Variants of a minibinder against an enoyl-CoA hydratase/carnithine racemase

The target was an enoyl-CoA hydratase/carnithine racemase from Actinomycetes, with the sequence: MSDITVSRDAAVLTIAINRPERLNSVTTDVLNDLADLILEAGADPDVRVITLTGTGRAFSSGADLKSGAGGKPGTDTIMAANRLIRAVRDARQPTVAVVNGPAVGVGCSLALAADLVLASSNAYFLLSFTSIGLMPDGGATALVPTAVGRARAMAMALVPERIPASEAVAWGLIYQAVDAEELDAAAKALTDRLATGAPLALAAAKKAVNAATLTSLEGALGRELEGQGHLLRTSDVAEAVVAFGEKRPPKFTGA

The starting design was a 64-residue minibinder: MSKAEELYEKFVEFAKEFGDDGEFDNEDELDQAFLFFIIDQFGKNAGDYSAEDWQLALEKYKNR

This is the structural model for those sequences.
């Protein structure tokens, strides 16, 4: 079974992460394949809306620490994530994240990179990075403070805690949350409305809003790549890997 | 109630967020959910528990 499914409903393209047995964790290959699909959709005049979602219980649990594609977490995974985030930002179509469940780590960053985030009331957002000795990546250090301001962004980055979908709406982190049973119908209503819009006007509006609000994103992607590259070589991250294999919390020393 | 039993009870509640009333299709899915549980508990009371407490909680869940 493919790790990504692609489906089409008229002018709406849906790309779903399809690793439900791994809670939709993403590998370097999955991140690159998602980016390729978004870039391909961007060139397709018959696609008017791009939807991102997860199969099963989660939207995405973040980077796959047990990746079998020869990928241990490393700079190639971060570069693949950055490429994907740029593809979502730059797509001429509106992008909709349909957040069907937990959006964790770079999975959270991916959801928040979409133009519109529609979440199940059962979903939550979590920048889990510091709990495993890492820093936020996938553009989160620009995407989050741009949406909710510095105070909430610091809480998400440093504390961190799960942000339920209802709180995410109240904060202005995401567009809308609905009951889990209503999610598919709400997603269809939203994407049908976007698909009937004037595509050049929607692309111009998206470009203008991003130009006004995401001027810091490229700098963030660069700092995240460099900072994460350093953190991946620390003893604290090595301890996190050992601790998770032993099914226990890590004991960090600051080295 | 032992420390491991405390963690077990917390994981039972946490696991419900993954649907199917906390039933997992395979050990890999369960292990992934338990790693998220460890992460979720980090920065709360995680330091109150030994490594054995965590391992016994997971073992108890596997045998429920």
């Amino acid at each position: 079974m493919s790790d990504i499914t692609v489906s089409r409903d008229a002018a709406v393209l849906t790309i779903a992460i399809n690793r439900p047995e791994r809670l939709n964790s993403v590998t370097t290959d999955v991140l690159n394949d998602l980016a390729d699909l978004i870039l391909e959709a961007g060139a397709d005049p018959d696609v008017r809306v791009i939807t991102l979602t997860g199969t099963g219980r989660a939207f995405s649990s973040g980077a796959d620490l047990k990746s079998g594609a020869g990928g241990k977490p490393g700079t190639d995974t971060i570069m693949a994530a950055n490429r994907l985030i740029r593809a979502v930002r730059d797509a001429r179509q509106p992008t909709v994240a349909v957040v069907n469940g937990p959006a964790v780590g770079v999975g959270c960053s991916l959801a928040l990179a979409a133009d519109l985030v529609l979440a199940s009331s059962n979903a939550y957002f979590l920048l889990s990075f510091t709990s495993i000795g890492l820093m936020p990546d996938g553009g989160a250090t620009a995407l989050v403070p741009t949406a909710v301001g510095r105070a909430r962004a610091m809480a998400m980055a440093l504390v961190p805690e799960r942000i339920p979908a209802s709180e995410a709406v109240a904060w202005g982190l995401i567009y809308q949350a609905v009951d889990a049973e209503e999610l598919d119908a709400a997603a269809k209503a939203l994407t049908d409305r976007l698909a009937t819009g004037a595509p050049l006007a929607l692309a111009a509006a998206k470009k203008a809003v991003n130009a006004a609000t995401l001027t810091s994103l490229e700098g963030a992607l660069g700092r995240e790549l460099e900072g994460q590259g350093h953190l991946l070589r620390t003893s604290d991250v090595a301890e996190a890997v050992v601790a998770f294999g032993e099914k226990r919390p890590p004991k960090f020393t600051g080295a | 109630m032992s420390k491991a039993e405390e963690l077990y009870e917390k994981f039972v509640e946490f696991a419900k967020e993954f649907g199917d009333d906390g039933e997992f299709d395979n050990e890999d899915e369960l292990d992934q959910a338990f790693l998220f549980f460890i992460i979720d508990q980090f920065g709360k009371n995680a330091g109150d528990y030994s490594a054995e407490d965590w391992q016994l909680a997971l073992e108890k869940y596997k045998n429920r």

All structures, and every gain, loss or neutral effect described here, were computed rather than measured.

The first mutant carried L35->F in the binder's second helix, and its predicted binding was essentially unchanged. L35 lay against the target's helical F244, while phenylalanine also reached L65 and I132. This hydrophobic patch evidently had room for a ring, but the wider contact brought no advantage, and the starting design remained the parent sequence.

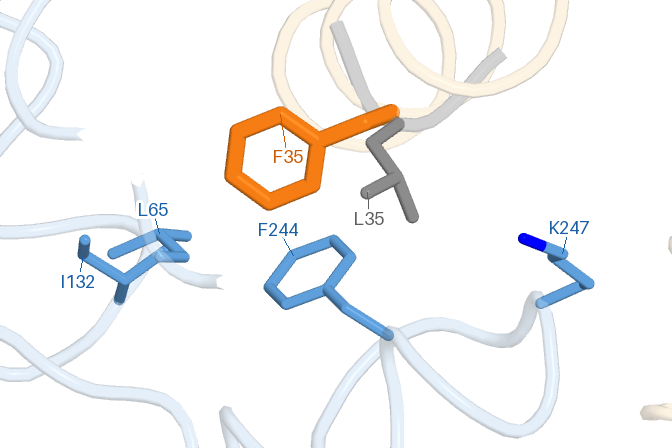
L35->F beside target L65, I132, F244 and K247, with the old side chain in gray, the new one in orange and target residues in blue. The close-ups each come from a single predicted structure, whose polar contacts are dashed; the text follows the consensus of the predictions, so the two can differ.

Combining E23->F, in the loop after the first helix, with L35->Y also left the score about level. E23 had made a backbone hydrogen bond to target R57, whereas F23 found no lasting partner. Y35 covered target L65, I132 and F244 as phenylalanine had, and binder D31 gained a salt bridge to target K247. Neither mutation was kept.

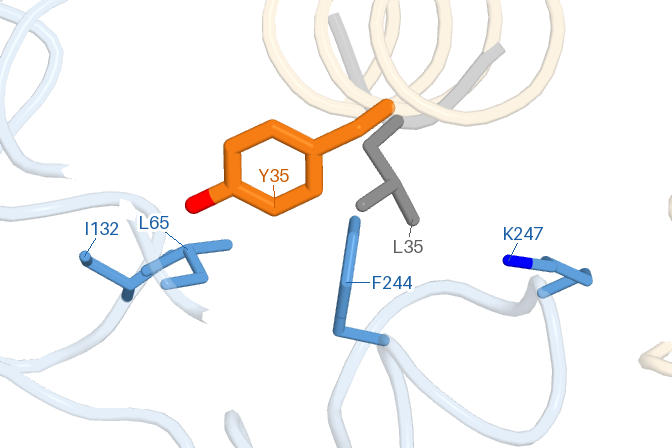
L35->Y with target L65, I132, F244 and K247.

The loop mutant N26->D was, by the model, about as likely to bind as the parent sequence. Both side chains only grazed target E21, which may explain why the added negative charge mattered so little. Asparagine was retained.

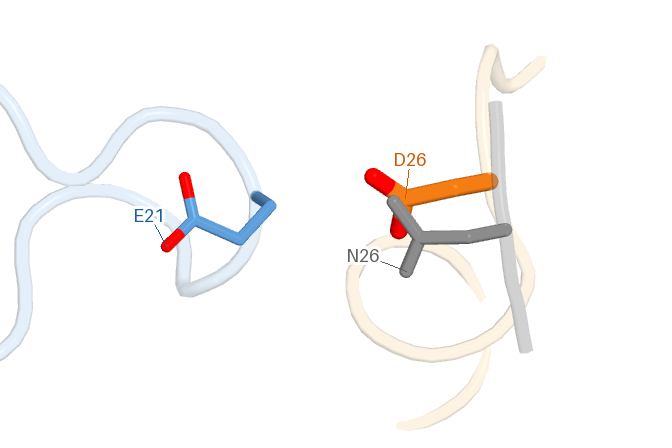
N26->D next to target E21.

F18->D in the first helix and E29->L in the second together had no clear effect on predicted binding. D18 exchanged the phenylalanine's contacts with target L23 and R57 for a hydrogen bond to Y124 and a salt bridge to R162. L29 still rested on target E21 and L23 but could not pair with R57, which also lost its backbone hydrogen bonds with binder G19 and E23. The new polar contacts, including a salt bridge from binder D31 to target K247, may have offset these losses. The pair was not adopted.

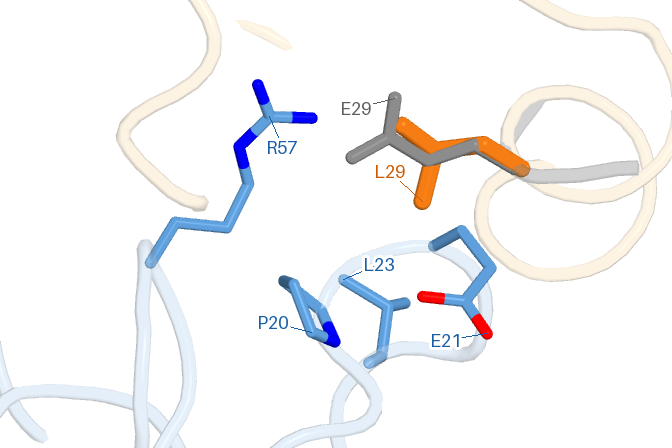
E29->L among target P20, E21, L23 and R57.

With the loop mutation D20->Y, the design scored on a par with the parent sequence, which stayed in place. The salt bridge to target R57 gave way to tyrosine packing against L23 and R57. Binder F18 and E23 lost their backbone hydrogen bonds to that arginine, while binder D31 paired with target K247. Since arginine can partner either a carboxylate or an aromatic ring, the exchange may have been roughly even.

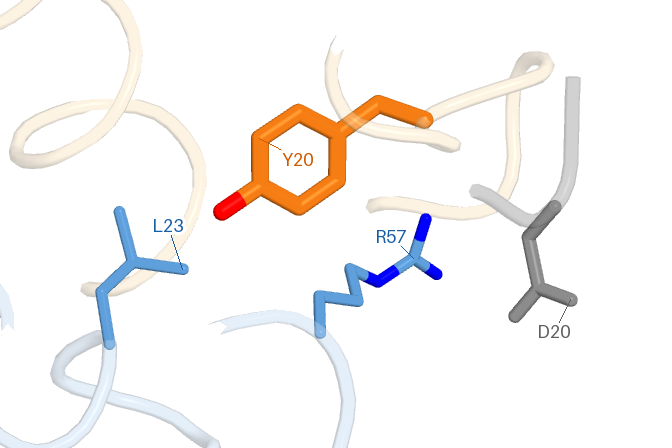
D20->Y near target L23 and R57, with the old binder superimposed on the new pose.

Predicted binding was weaker for W54->L, in the third helix, and the mutation was discarded. The tryptophan had lain across R248 and P249 in a loop near the target's C-terminus. The mutant could not be placed reliably on the target, so its contacts were unknown. A broad indole ring probably covered the arginine and proline in a way that the smaller leucine could not.

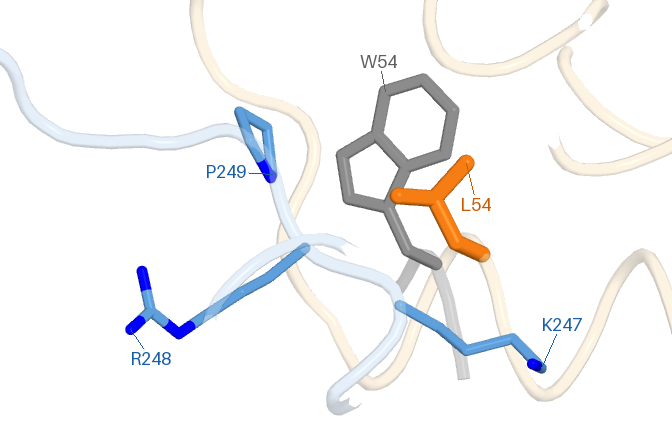
W54->L with target K247, R248 and P249.

Shortening an acidic side chain through E29->D made little difference to the score. Aspartate kept the contact with target E21 but lost both the packing against L23 and the salt bridge to R57. The backbone hydrogen bonds of binder G19 and E23 to that arginine also disappeared. As in the mutant containing L29, the salt bridge seemed dispensable. The parent sequence was unchanged.

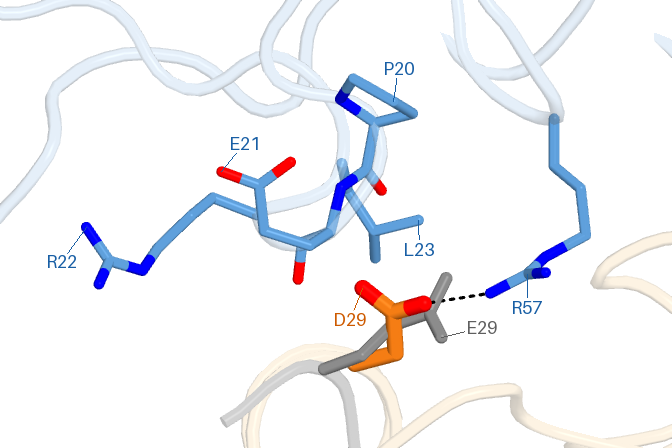
E29->D among target P20, E21, R22, L23 and R57.

F42->M, at the far end of the second helix, was superior by the score and became part of the parent sequence. Phenylalanine had contacted P249, P250 and F252 in the target's C-terminal loop; methionine kept P250 and reached the helical S131. Elsewhere, binder F14 and D40 lost their packing and salt bridge, respectively, with target R162, and binder G19 lost its hydrogen bond to target R57. A flexible side chain may have fitted better between loop and helix, although the contacts alone did not explain the gain.

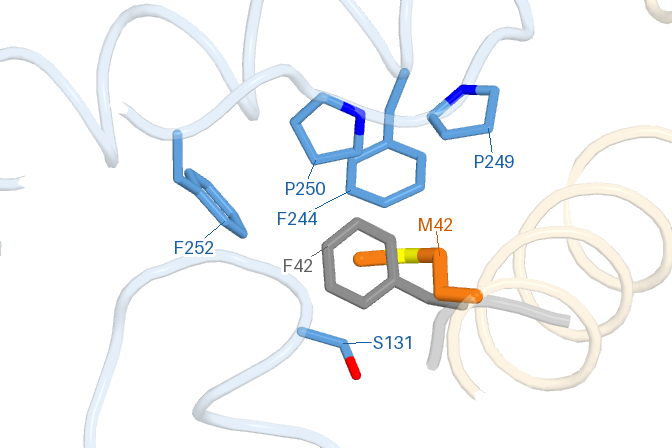
F42->M with target S131, F244, P249, P250 and F252.

On this background, F36->Q in the middle of the second helix was neutral for predicted binding. The ring had rested against the target loop residues S61 and V104, which glutamine only brushed. The bonds from binder G19 to target R57 and from binder D40 to target R162 returned, but binder K44 came close to the like charge of R162. The ring thus appeared inessential, though glutamine was not carried forward.

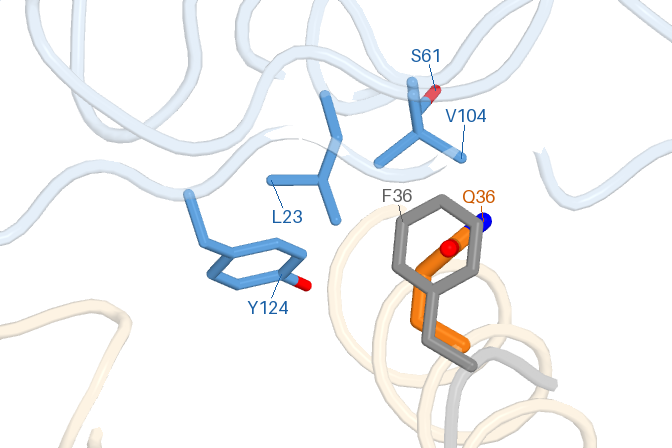
F36->Q facing target L23, S61, V104 and Y124.

The model rated a mutant with F14->S in the first helix and G19->E in the following loop about as likely to bind as the parent sequence. F14 was by then only marginally in contact with target R162, and serine made no persistent contact. Position 19 stayed at the fringe of target R57. Binder D40 regained its salt bridge, while binder E23 lost its bond to target R57 and binder E29 its packing against target E21. Both mutated sites seemed peripheral, and neither change was kept.

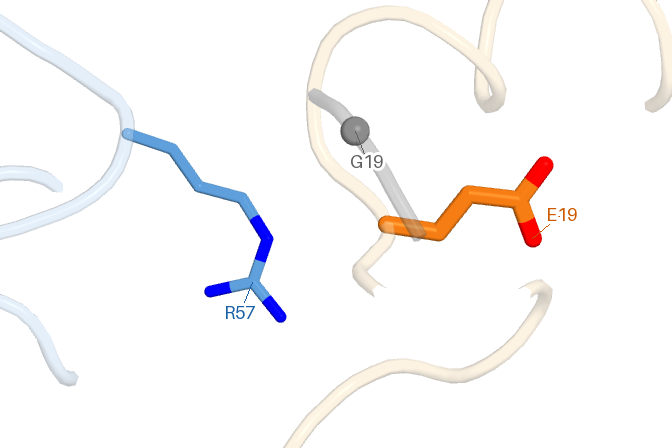
G19->E near target R57, with the old binder overlaid on the new pose.

E29->Q and F36->L, both in the second helix, together gave stronger predicted binding and entered the parent sequence. Q29 gave up the salt bridge to target R57 but still lay against E21 and L23, hydrogen bonded to the backbone of P20, and formed a main-chain hydrogen bond with the backbone of E21. Unlike a carboxylate, its amide can donate to a carbonyl exposed in a loop. L36 retained target V104 but not S61, while binder I39 reached target S128 and binder D40 paired with target R162. Neither mutation was tested alone, so the gain belonged to the pair.

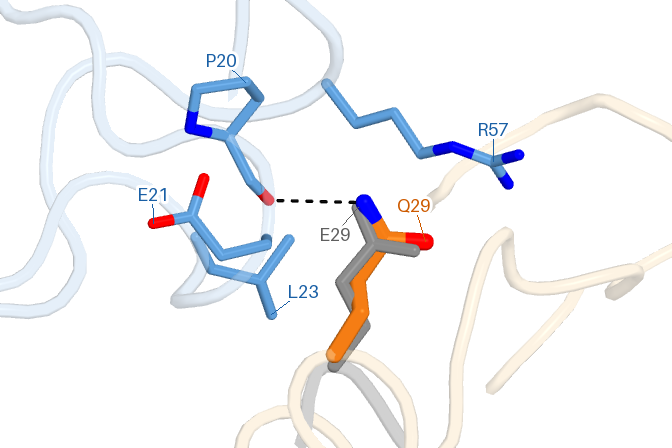
E29->Q beside target P20, E21, L23 and R57.

The next mutant combined F34->Y and I38->W in the same helix and was inferior by the score. Position 34 contacted target K247 with either ring. I38 had sat among target F244, K247, R248 and P249, whereas tryptophan met I132, A243, F244 and P250 and hydrogen bonded to the R248 backbone. Binder I39 shifted from target F244 to I132, and although binder L36 and W54 gained contacts, F18 lost its hydrogen bond to target R57 and D31 its salt bridge to target K247. The bulky indole may have disturbed the surrounding fit, but its effect was not isolated. Both mutations were dropped.

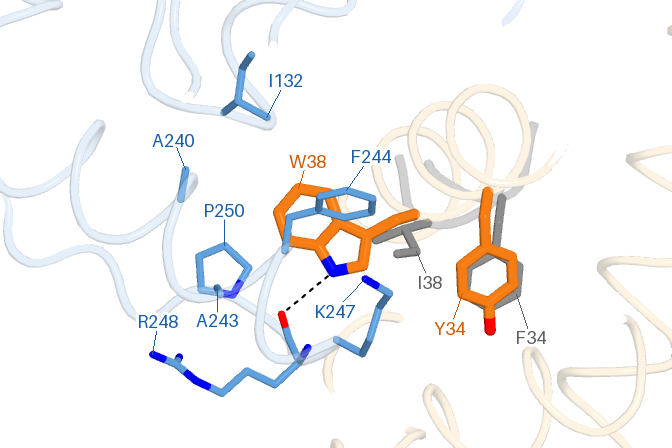
I38->W and F34->Y with target I132, A240, A243, F244, K247, R248 and P250.

Q32->I, also in the second helix, made the design more likely to bind, by the model, and was retained. Glutamine had touched target R22, L23 and S61, forming a hydrogen bond with the serine. Isoleucine kept only R22 and L23. The main-chain bond between binder Q29 and target E21 was lost too, as was a contact that binder M42 had by then made with target P249. A nonpolar side chain may have suited the leucine and the aliphatic stem of the arginine, and would cost less to remove from water than an amide.

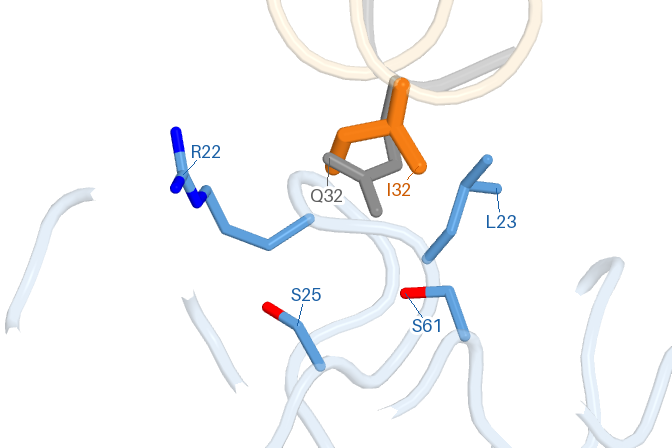
Q32->I among target R22, L23, S25 and S61.

When L35->F was tested on this later parent sequence, predicted binding again held steady. The ring once more extended from target F244 to L65 and I132. Binder W54 picked up target R248, while binder K44 approached the similarly charged target R162. Position 35 appeared to tolerate aromatic residues without benefiting from them, and leucine stayed.

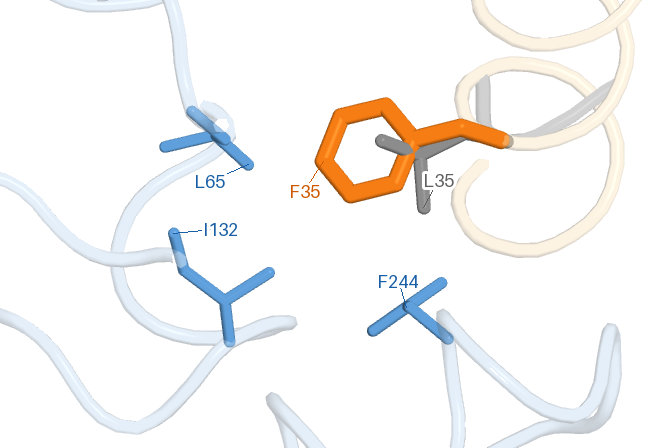
L35->F with target L65, I132 and F244.

L58->Y, in the third helix, strengthened predicted binding and was adopted. Both residues lay against target K247, but in the mutant binder F34 also met that lysine and binder W54 engaged target R248. The flat tyrosine ring may have offered the lysine's long side chain a broader surface and helped to seat the other aromatic residues on this loop.

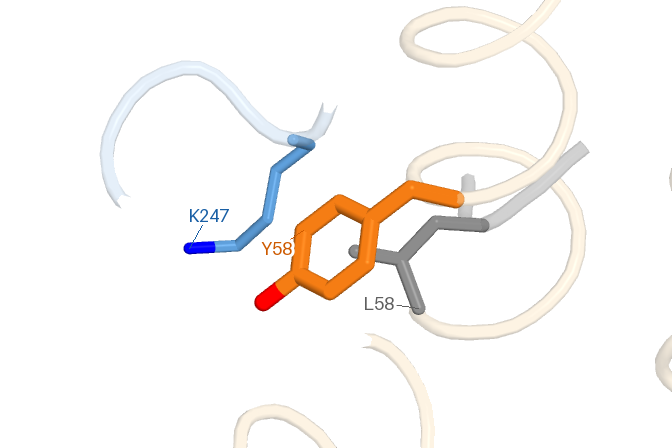
L58->Y against target K247.

The best design overall carried E29->Q, Q32->I, F36->L, F42->M and L58->Y. It was far superior to the starting design by the score, and its interface was modelled with confidence. Its sequence was: MSKAEELYEKFVEFAKEFGDDGEFDNEDQLDIAFLLFIIDQMGKNAGDYSAEDWQLAYEKYKNR

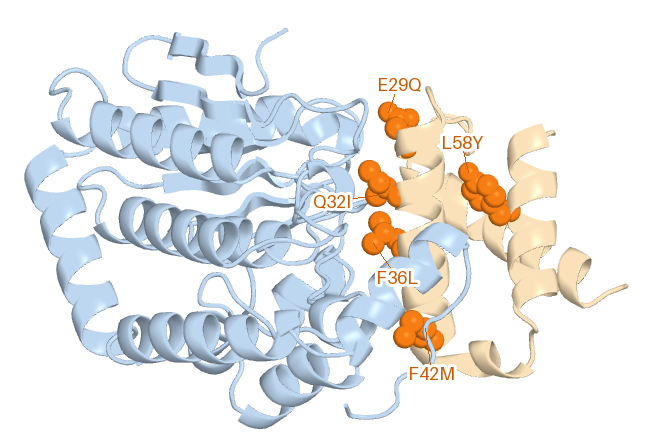
The whole final complex, with the target in pale blue, the binder in pale orange and the side chains that differ from the start as orange spheres.

Taken together, the predictions favored a largely aliphatic face on the binder's second helix: I32 against target R22 and L23, L36 against V104, L35, I38 and I39 around F244, and a flexible M42 between S131 and P250. A neutral amide at binder position 29, bonded to the target's P20 backbone, was favored in combination with L36. In the third helix the model preferred large aromatic side chains, with W54 over target R248 and P249 and Y58 on K247. Acidic binder residues complemented the surrounding basic ones, E17 and D40 pairing with target R162, D20 and D25 with R57, and D28 with R22 and K66, although some salt bridges could be lost without penalty. The predictions argued against reducing W54 to leucine and against introducing W38 together with Y34, and they gave no reason to enlarge L35 merely to add contacts.